# Reshaping an antibody interface with a LexA family protein

The target, a LexA family protein from Eubacteriales: MSLHSEAPAIPPGFMPMPEMMQVPLIGSIACGTPILAEQNIKSYIGVPAAWRADFALECHGDSMAPTICDGDVVCIRKQPEVEQGQIAAVRIGEEATLKHFYYQNDVMTLLADNPSVCPPMVYTGPQLEEVEVEGLAVGFCRGLV

The starting antibody Fv, numbered sequentially along each chain: VH: QVQLQESGPGLVAPSQSLSITCTVSGFSFRRYGRNWVRQPPGKGLEWLGMISKKGKKSYNSALKSRLSISKDNSKSQVFLKMNSLHTDDTARYYCARTADRSLDYWGQGTTLTVSS VL: DIVLTQSPASLSASVGETVTITCRASGNVDRTLAWYQQKQGKSPQLLVYYARILADGVPSRFSGSGSGTQYSLKINSLQPDDFGSYYCQHYDDGVWTFGGGTKLEIK

Every structure and binding outcome described here was predicted by computer, and none was measured.

## The heavy-chain loops and their light-chain neighbours

The first candidate combined heavy R30K and Y32H with light Y50F, and it greatly underperformed the starting design in silico. Heavy Arg30 had formed a salt bridge with target Glu129, heavy Tyr32 had hydrogen-bonded to target Glu81 and the Pro80 backbone, and light Tyr50 had rested on target Pro34, Leu36 and Lys78. Although the swaps were fairly conservative, no reliable binding mode emerged, and the starting design remained the incumbent.

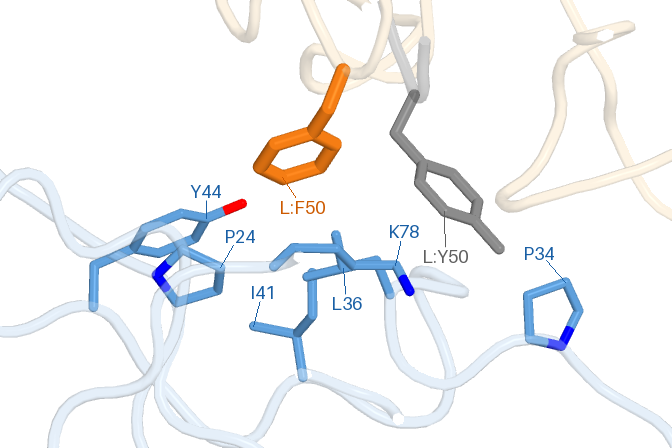
Light Y50F, with the old side chain gray, the new one orange, and target residues including Pro34, Leu36 and Lys78 blue. Only one of the repeated predictions is pictured each time, with dashes for its possible hydrogen bonds; the text counts only contacts that most of the models share.

Heavy D104Y, alone, also underperformed by a wide margin. Heavy Asp104 had only grazed target Pro80, yet with tyrosine the antibody could not be placed convincingly. So faint a contact did not explain the loss; the aspartate may have helped shape CDR-H3.

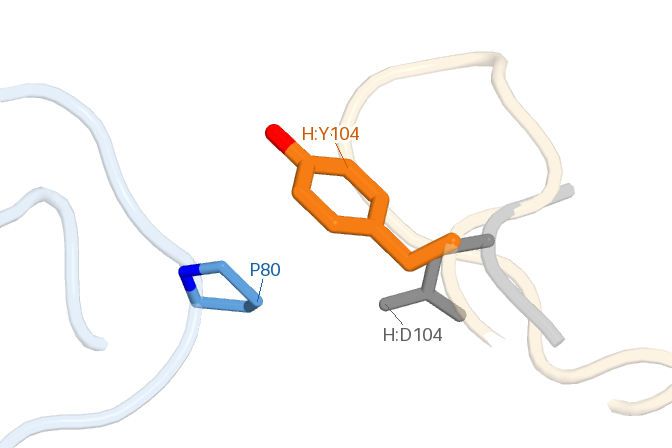
Heavy D104Y beside target Pro80.

Pairing heavy K54Y with D100T gave a candidate that underperformed the incumbent. Heavy Lys54 had lain against target Glu129, and heavy Asp100 had formed a salt bridge with target Lys78. The antibody now docked differently, with the tyrosine among target Phe101, Tyr103, Met108 and Val133 and the threonine against target Gln79. That hydrophobic patch suited a ring, but apparently did not repay what was lost.

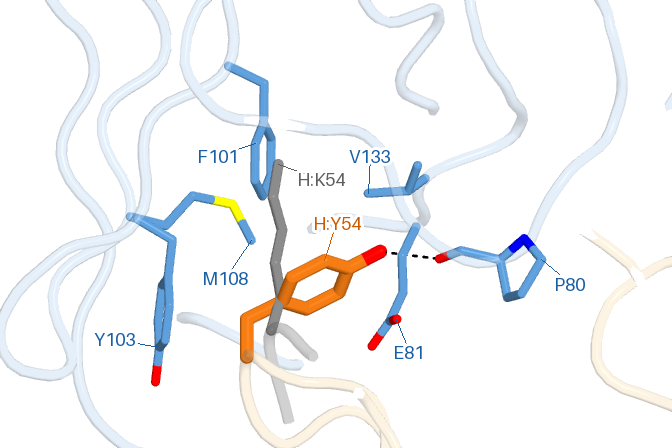
Heavy K54Y near target Phe101, Tyr103, Met108 and Val133, with the old binder overlaid on the new pose.

Heavy R31K with R101N underperformed severely. Heavy Arg31 had leaned on target Met108 and Leu128, while heavy Arg101 had met target Pro34 and hydrogen-bonded to the Gly32 backbone. Both swaps removed a flat guanidinium group and some reach, perhaps explaining why the docking became uncertain.

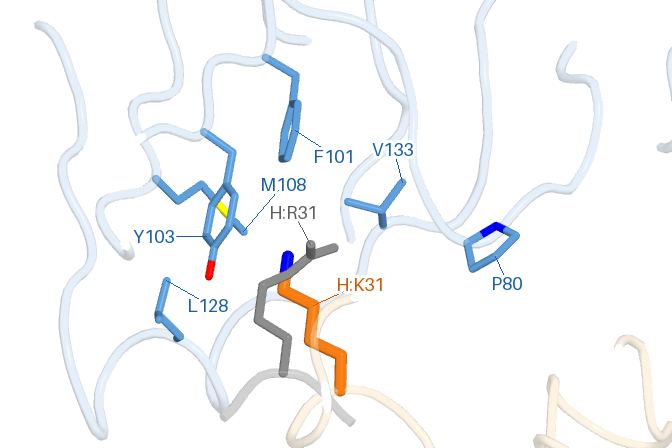
Heavy R31K near target Tyr103, Met108 and Leu128.

With heavy S28R and R30T, the antibody again fell far below the incumbent. The swaps removed the serine hydrogen-bonded to target Tyr103 and the arginine paired with target Glu129. No dependable complex was predicted, and either swap could have been responsible.

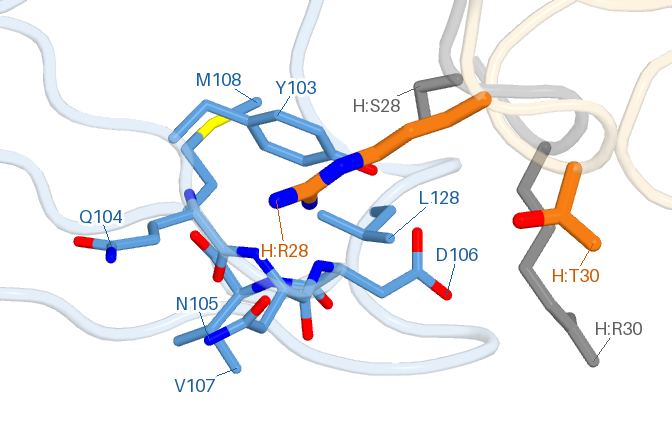
Heavy R30T and S28R, overlaid on the earlier pose, near target Tyr103, Asp106 and Leu128.

Heavy S28T plus light R31L underperformed heavily. The threonine only brushed target Glu81 and Tyr103, losing the serine's hydrogen bond, and the leucine touched target Glu38 without the charge for arginine's salt bridge. The antibody shifted, and packing was also lost between heavy Ala99 and target Pro80 and between light Asp30 and target Glu38.

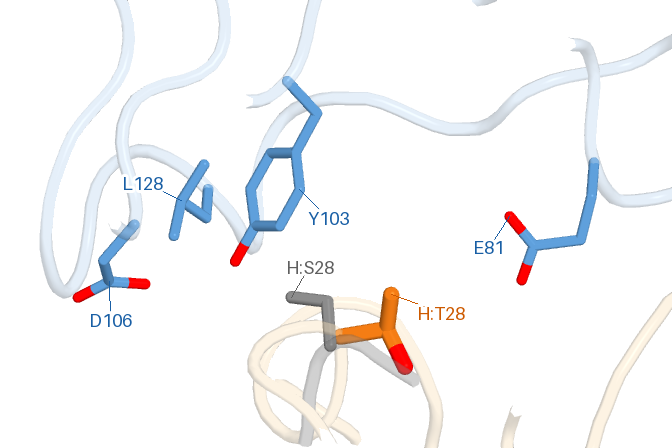
Heavy S28T near target Glu81 and Tyr103.

Heavy S28F and R101W together produced a large drop in silico. Bulky rings replaced the residues that had hydrogen-bonded to target Tyr103 and the Gly32 backbone. They may have fitted poorly, but the prediction was too uncertain to show how.

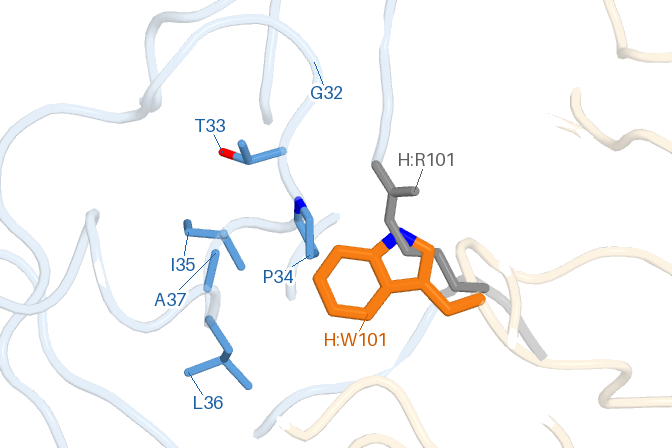
Heavy R101W, overlaid on the earlier pose, near target Gly32, Thr33 and Pro34.

## Around target Leu36 and Lys78

A candidate carrying heavy D100N with light Y50D and I53Y greatly underperformed. All three original residues had engaged target Lys78, the aspartate through a salt bridge and the others through packing. Asparagine should have eased repulsion from nearby target Glu132 and Glu134, but gave up the charge for that bridge, and no credible docking remained.

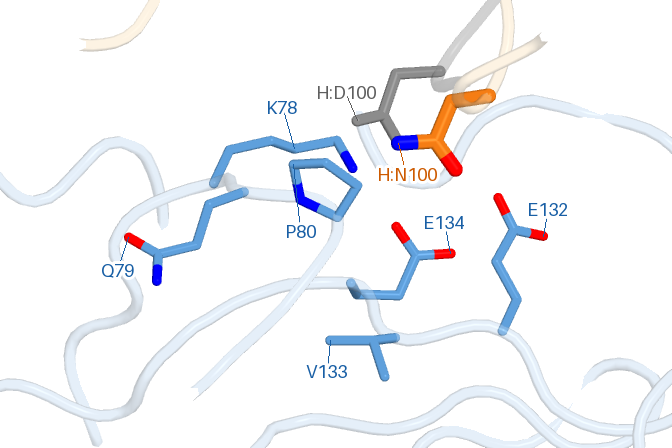
Heavy D100N, overlaid on the earlier pose, near target Lys78, Glu132 and Glu134.

Light Y50V, alone, outperformed the starting design in silico and became the incumbent. Where tyrosine had spanned target Pro34, Leu36 and Lys78, valine touched only the leucine, and heavy Asp100 now packed against target Lys78 as well as pairing with its charge. A compact hydrophobic side chain plausibly satisfied the leucine while leaving more room around the lysine.

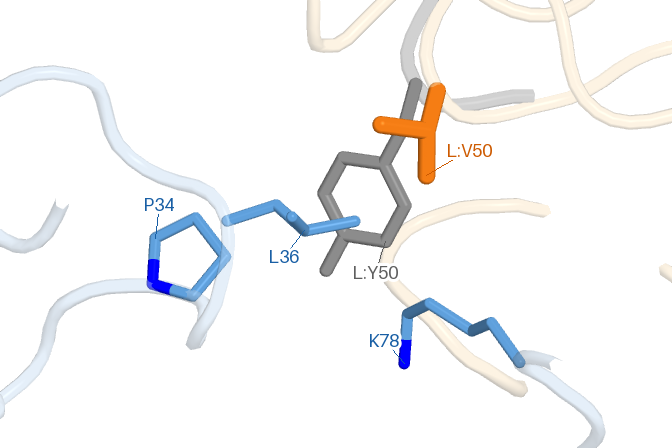
Light Y50V with target Pro34, Leu36 and Lys78.

## CDR-H1, CDR-H3 and CDR-L2

Heavy R30W with light V50E underperformed the new incumbent by a long way. Tryptophan could not reproduce the arginine's salt bridge to target Glu129, and glutamate put a charge where valine had met the hydrophobic target Leu36. Either might have accounted for the lack of a settled binding mode.

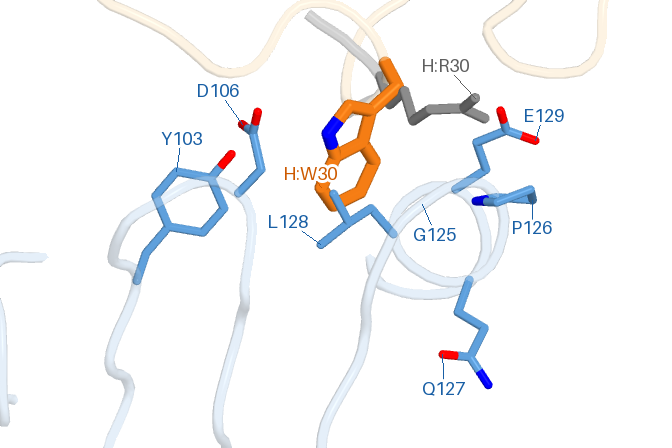
Heavy R30W, overlaid on the earlier pose, near target Gly125, Pro126 and Glu129.

The heavy swaps R31Y, R97K and D100N together fared far worse than the incumbent. They altered, respectively, the residue lying on target Met108 and Leu128 and the salt-bridge partners of target Glu81 and Lys78. Lysine kept the positive charge at heavy position 97, but the complex could not be modelled reliably.

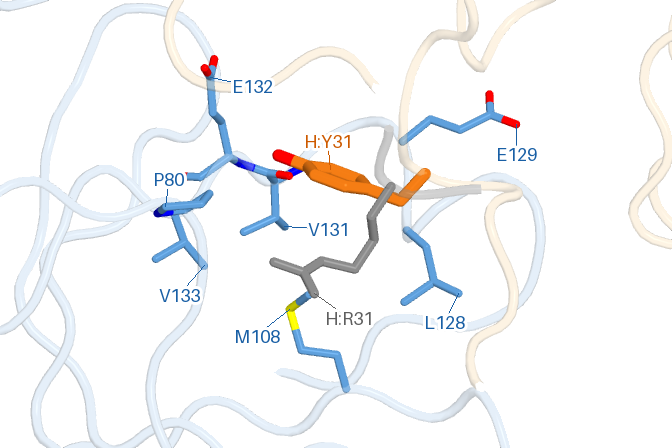
Heavy R31Y, overlaid on the earlier pose, near target Met108 and Leu128.

Changing CDR-H3 through heavy D100W, R101M and D104I led to severe underperformance. Three charged residues became hydrophobic, including those that had bonded to target Lys78 and the Gly32 backbone. The antibody found no clear placement, consistent with this loop depending on polar side chains.

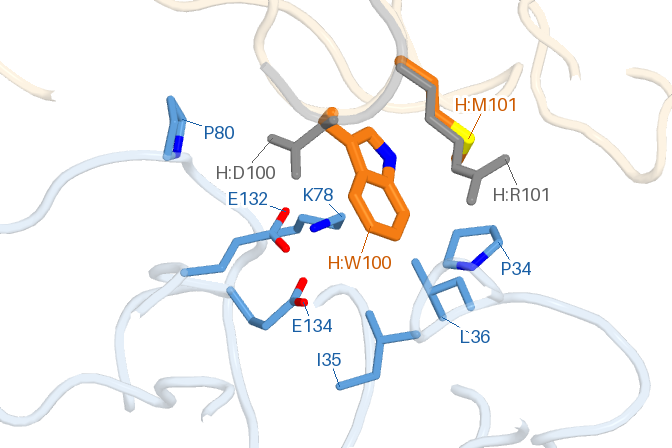
Heavy D100W and R101M, overlaid on the earlier pose, near target Pro34 and Lys78.

Heavy R30Y, alone, greatly underperformed the incumbent. The arginine had lain along target Gly125 and Pro126 and paired with Glu129, whereas tyrosine yielded no trustworthy complex. In this sequence background, a ring apparently could not compensate for the lost arginine.

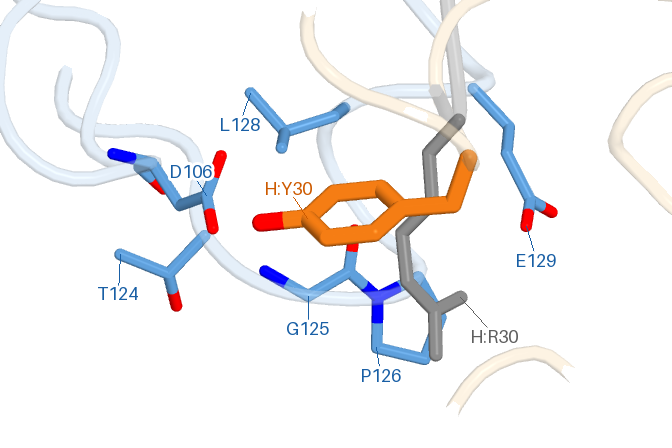
Heavy R30Y, overlaid on the earlier pose, near target Gly125, Pro126 and Glu129.

A large loss also followed heavy R30L with light I53R. Leucine removed the charge facing target Glu129, and arginine replaced an isoleucine nestled against target Asp54 and Lys78. The new charge could have been attracted by one and repelled by the other, but the docking was too doubtful to tell.

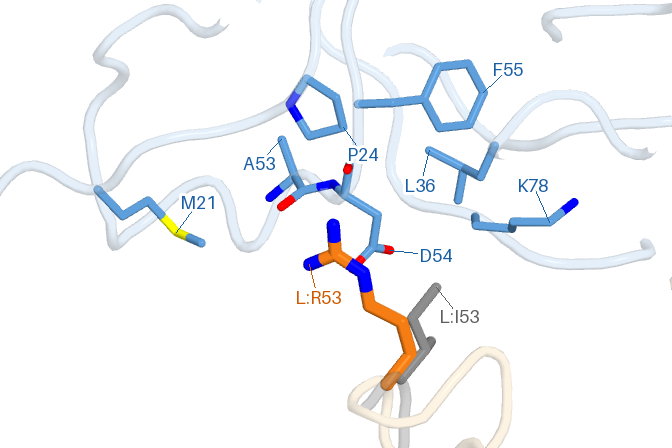
Light I53R, overlaid on the earlier pose, near target Asp54 and Lys78.

Heavy R31L, combined with light R52T and I53N, underperformed by a wide margin. Heavy Arg31 had contacted target Met108 and Leu128, light Ile53 had contacted target Asp54 and Lys78, and light Arg52 had lacked a consistent partner. Leucine seemed chemically reasonable beside hydrophobic residues, but no firm binding mode emerged, and its effect could not be separated from the others.

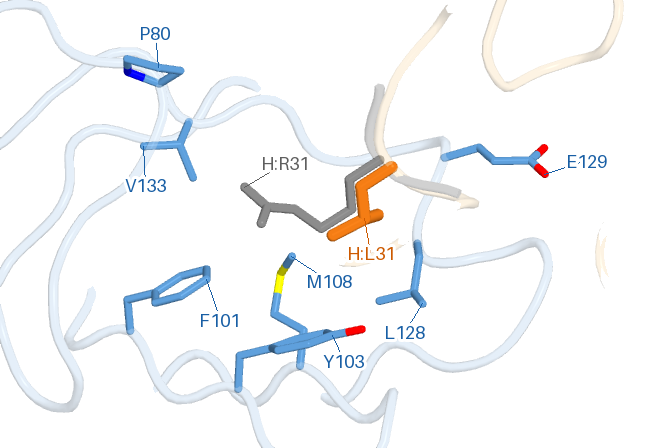
Heavy R31L, overlaid on the earlier pose, near target Tyr103, Met108 and Leu128.

## CDR-H1 against target Glu81 and Glu129

Heavy Y32F with T98E outperformed the incumbent in silico, and both swaps were carried forward alongside light Y50V. Phenylalanine stayed against target Glu81 while giving up tyrosine's hydrogen bonds to that residue and the Pro80 backbone, suggesting that the hydroxyl was dispensable here. Heavy position 98 had no persistent target contact before or after. The contacts did not explain the gain, and neither swap was tested alone.

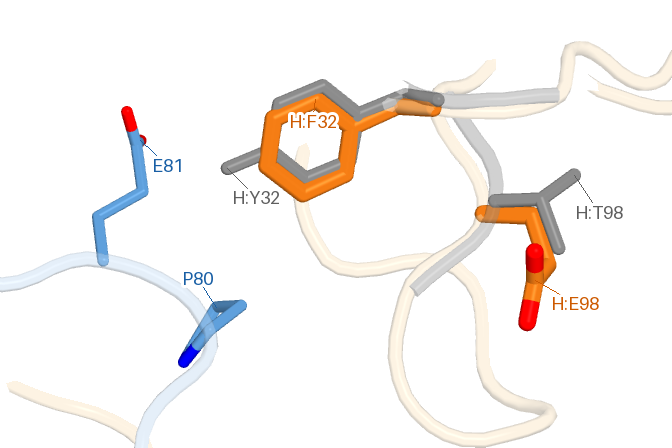
Heavy Y32F and T98E with target Pro80 and Glu81.

A candidate adding heavy F29L, R30Y and R34A outperformed that incumbent and replaced it. Heavy Tyr30 lay across target Gly125, Pro126, Leu128 and Glu129, exchanging arginine's salt bridge for packing. Heavy Arg31 gained contact with target Tyr103 as heavy Ser28 lost its hold there, and heavy Lys53 gained a hydrogen bond to the target Val131 backbone.

Heavy positions 29 and 34 made no lasting target contact in either form. Because R30Y alone had fared so poorly, these swaps, or the intervening heavy Y32F and T98E, may have let the loop accommodate the ring. The gain could be credited only to the combination.

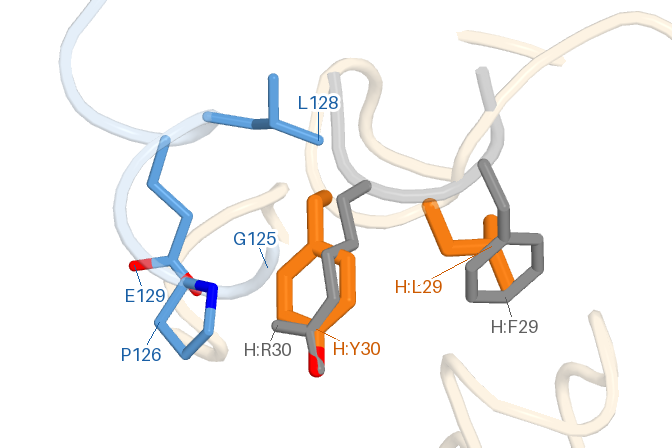
Heavy R30Y and F29L with target Gly125, Pro126, Leu128 and Glu129.

## The whole interface

The best design carried heavy F29L, R30Y, Y32F, R34A and T98E with light Y50V. It far outperformed the starting antibody in silico, and its interface was predicted with confidence.

Its sequence: VH: QVQLQESGPGLVAPSQSLSITCTVSGFSLYRFGANWVRQPPGKGLEWLGMISKKGKKSYNSALKSRLSISKDNSKSQVFLKMNSLHTDDTARYYCAREADRSLDYWGQGTTLTVSS VL: DIVLTQSPASLSASVGETVTITCRASGNVDRTLAWYQQKQGKSPQLLVYVARILADGVPSRFSGSGSGTQYSLKINSLQPDDFGSYYCQHYDDGVWTFGGGTKLEIK

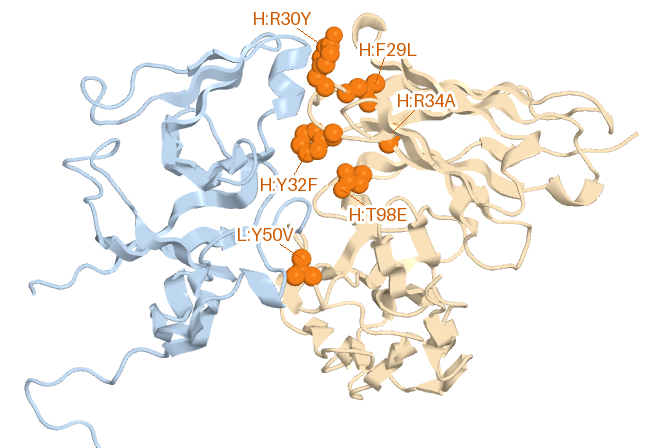
The whole final complex, with the target pale blue, the binder pale orange and the side chains that differ from the start as orange spheres.

In CDR-H1, the predictions favored a ring at heavy position 32 against target Pro80 and Glu81, and the long side chain of heavy Arg31 across target Tyr103, Met108 and Leu128. Heavy position 30 faced target Gly125 to Glu129 and suited arginine, or tyrosine when accompanied by nearby swaps. On the light chain, they favored compact hydrophobic residues: light Val50 on target Leu36, and light Ile53 against target Asp54 and Lys78.

The favored design also kept salt bridges from heavy Arg97 to target Glu81 and from heavy Asp100 to target Lys78, with heavy Lys53, heavy Arg101 and light Tyr49 among the residues hydrogen-bonding to the target backbone. None of these was swapped alone, so their individual importance remained an inference.

The predictions argued against stripping charges from CDR-H3, including the seemingly peripheral heavy Asp104, and disfavored the combinations that put an acid at light position 50. Above all, they favored judging a side chain together with its neighbours, since the same tyrosine underperformed in one setting and belonged to the best design in another.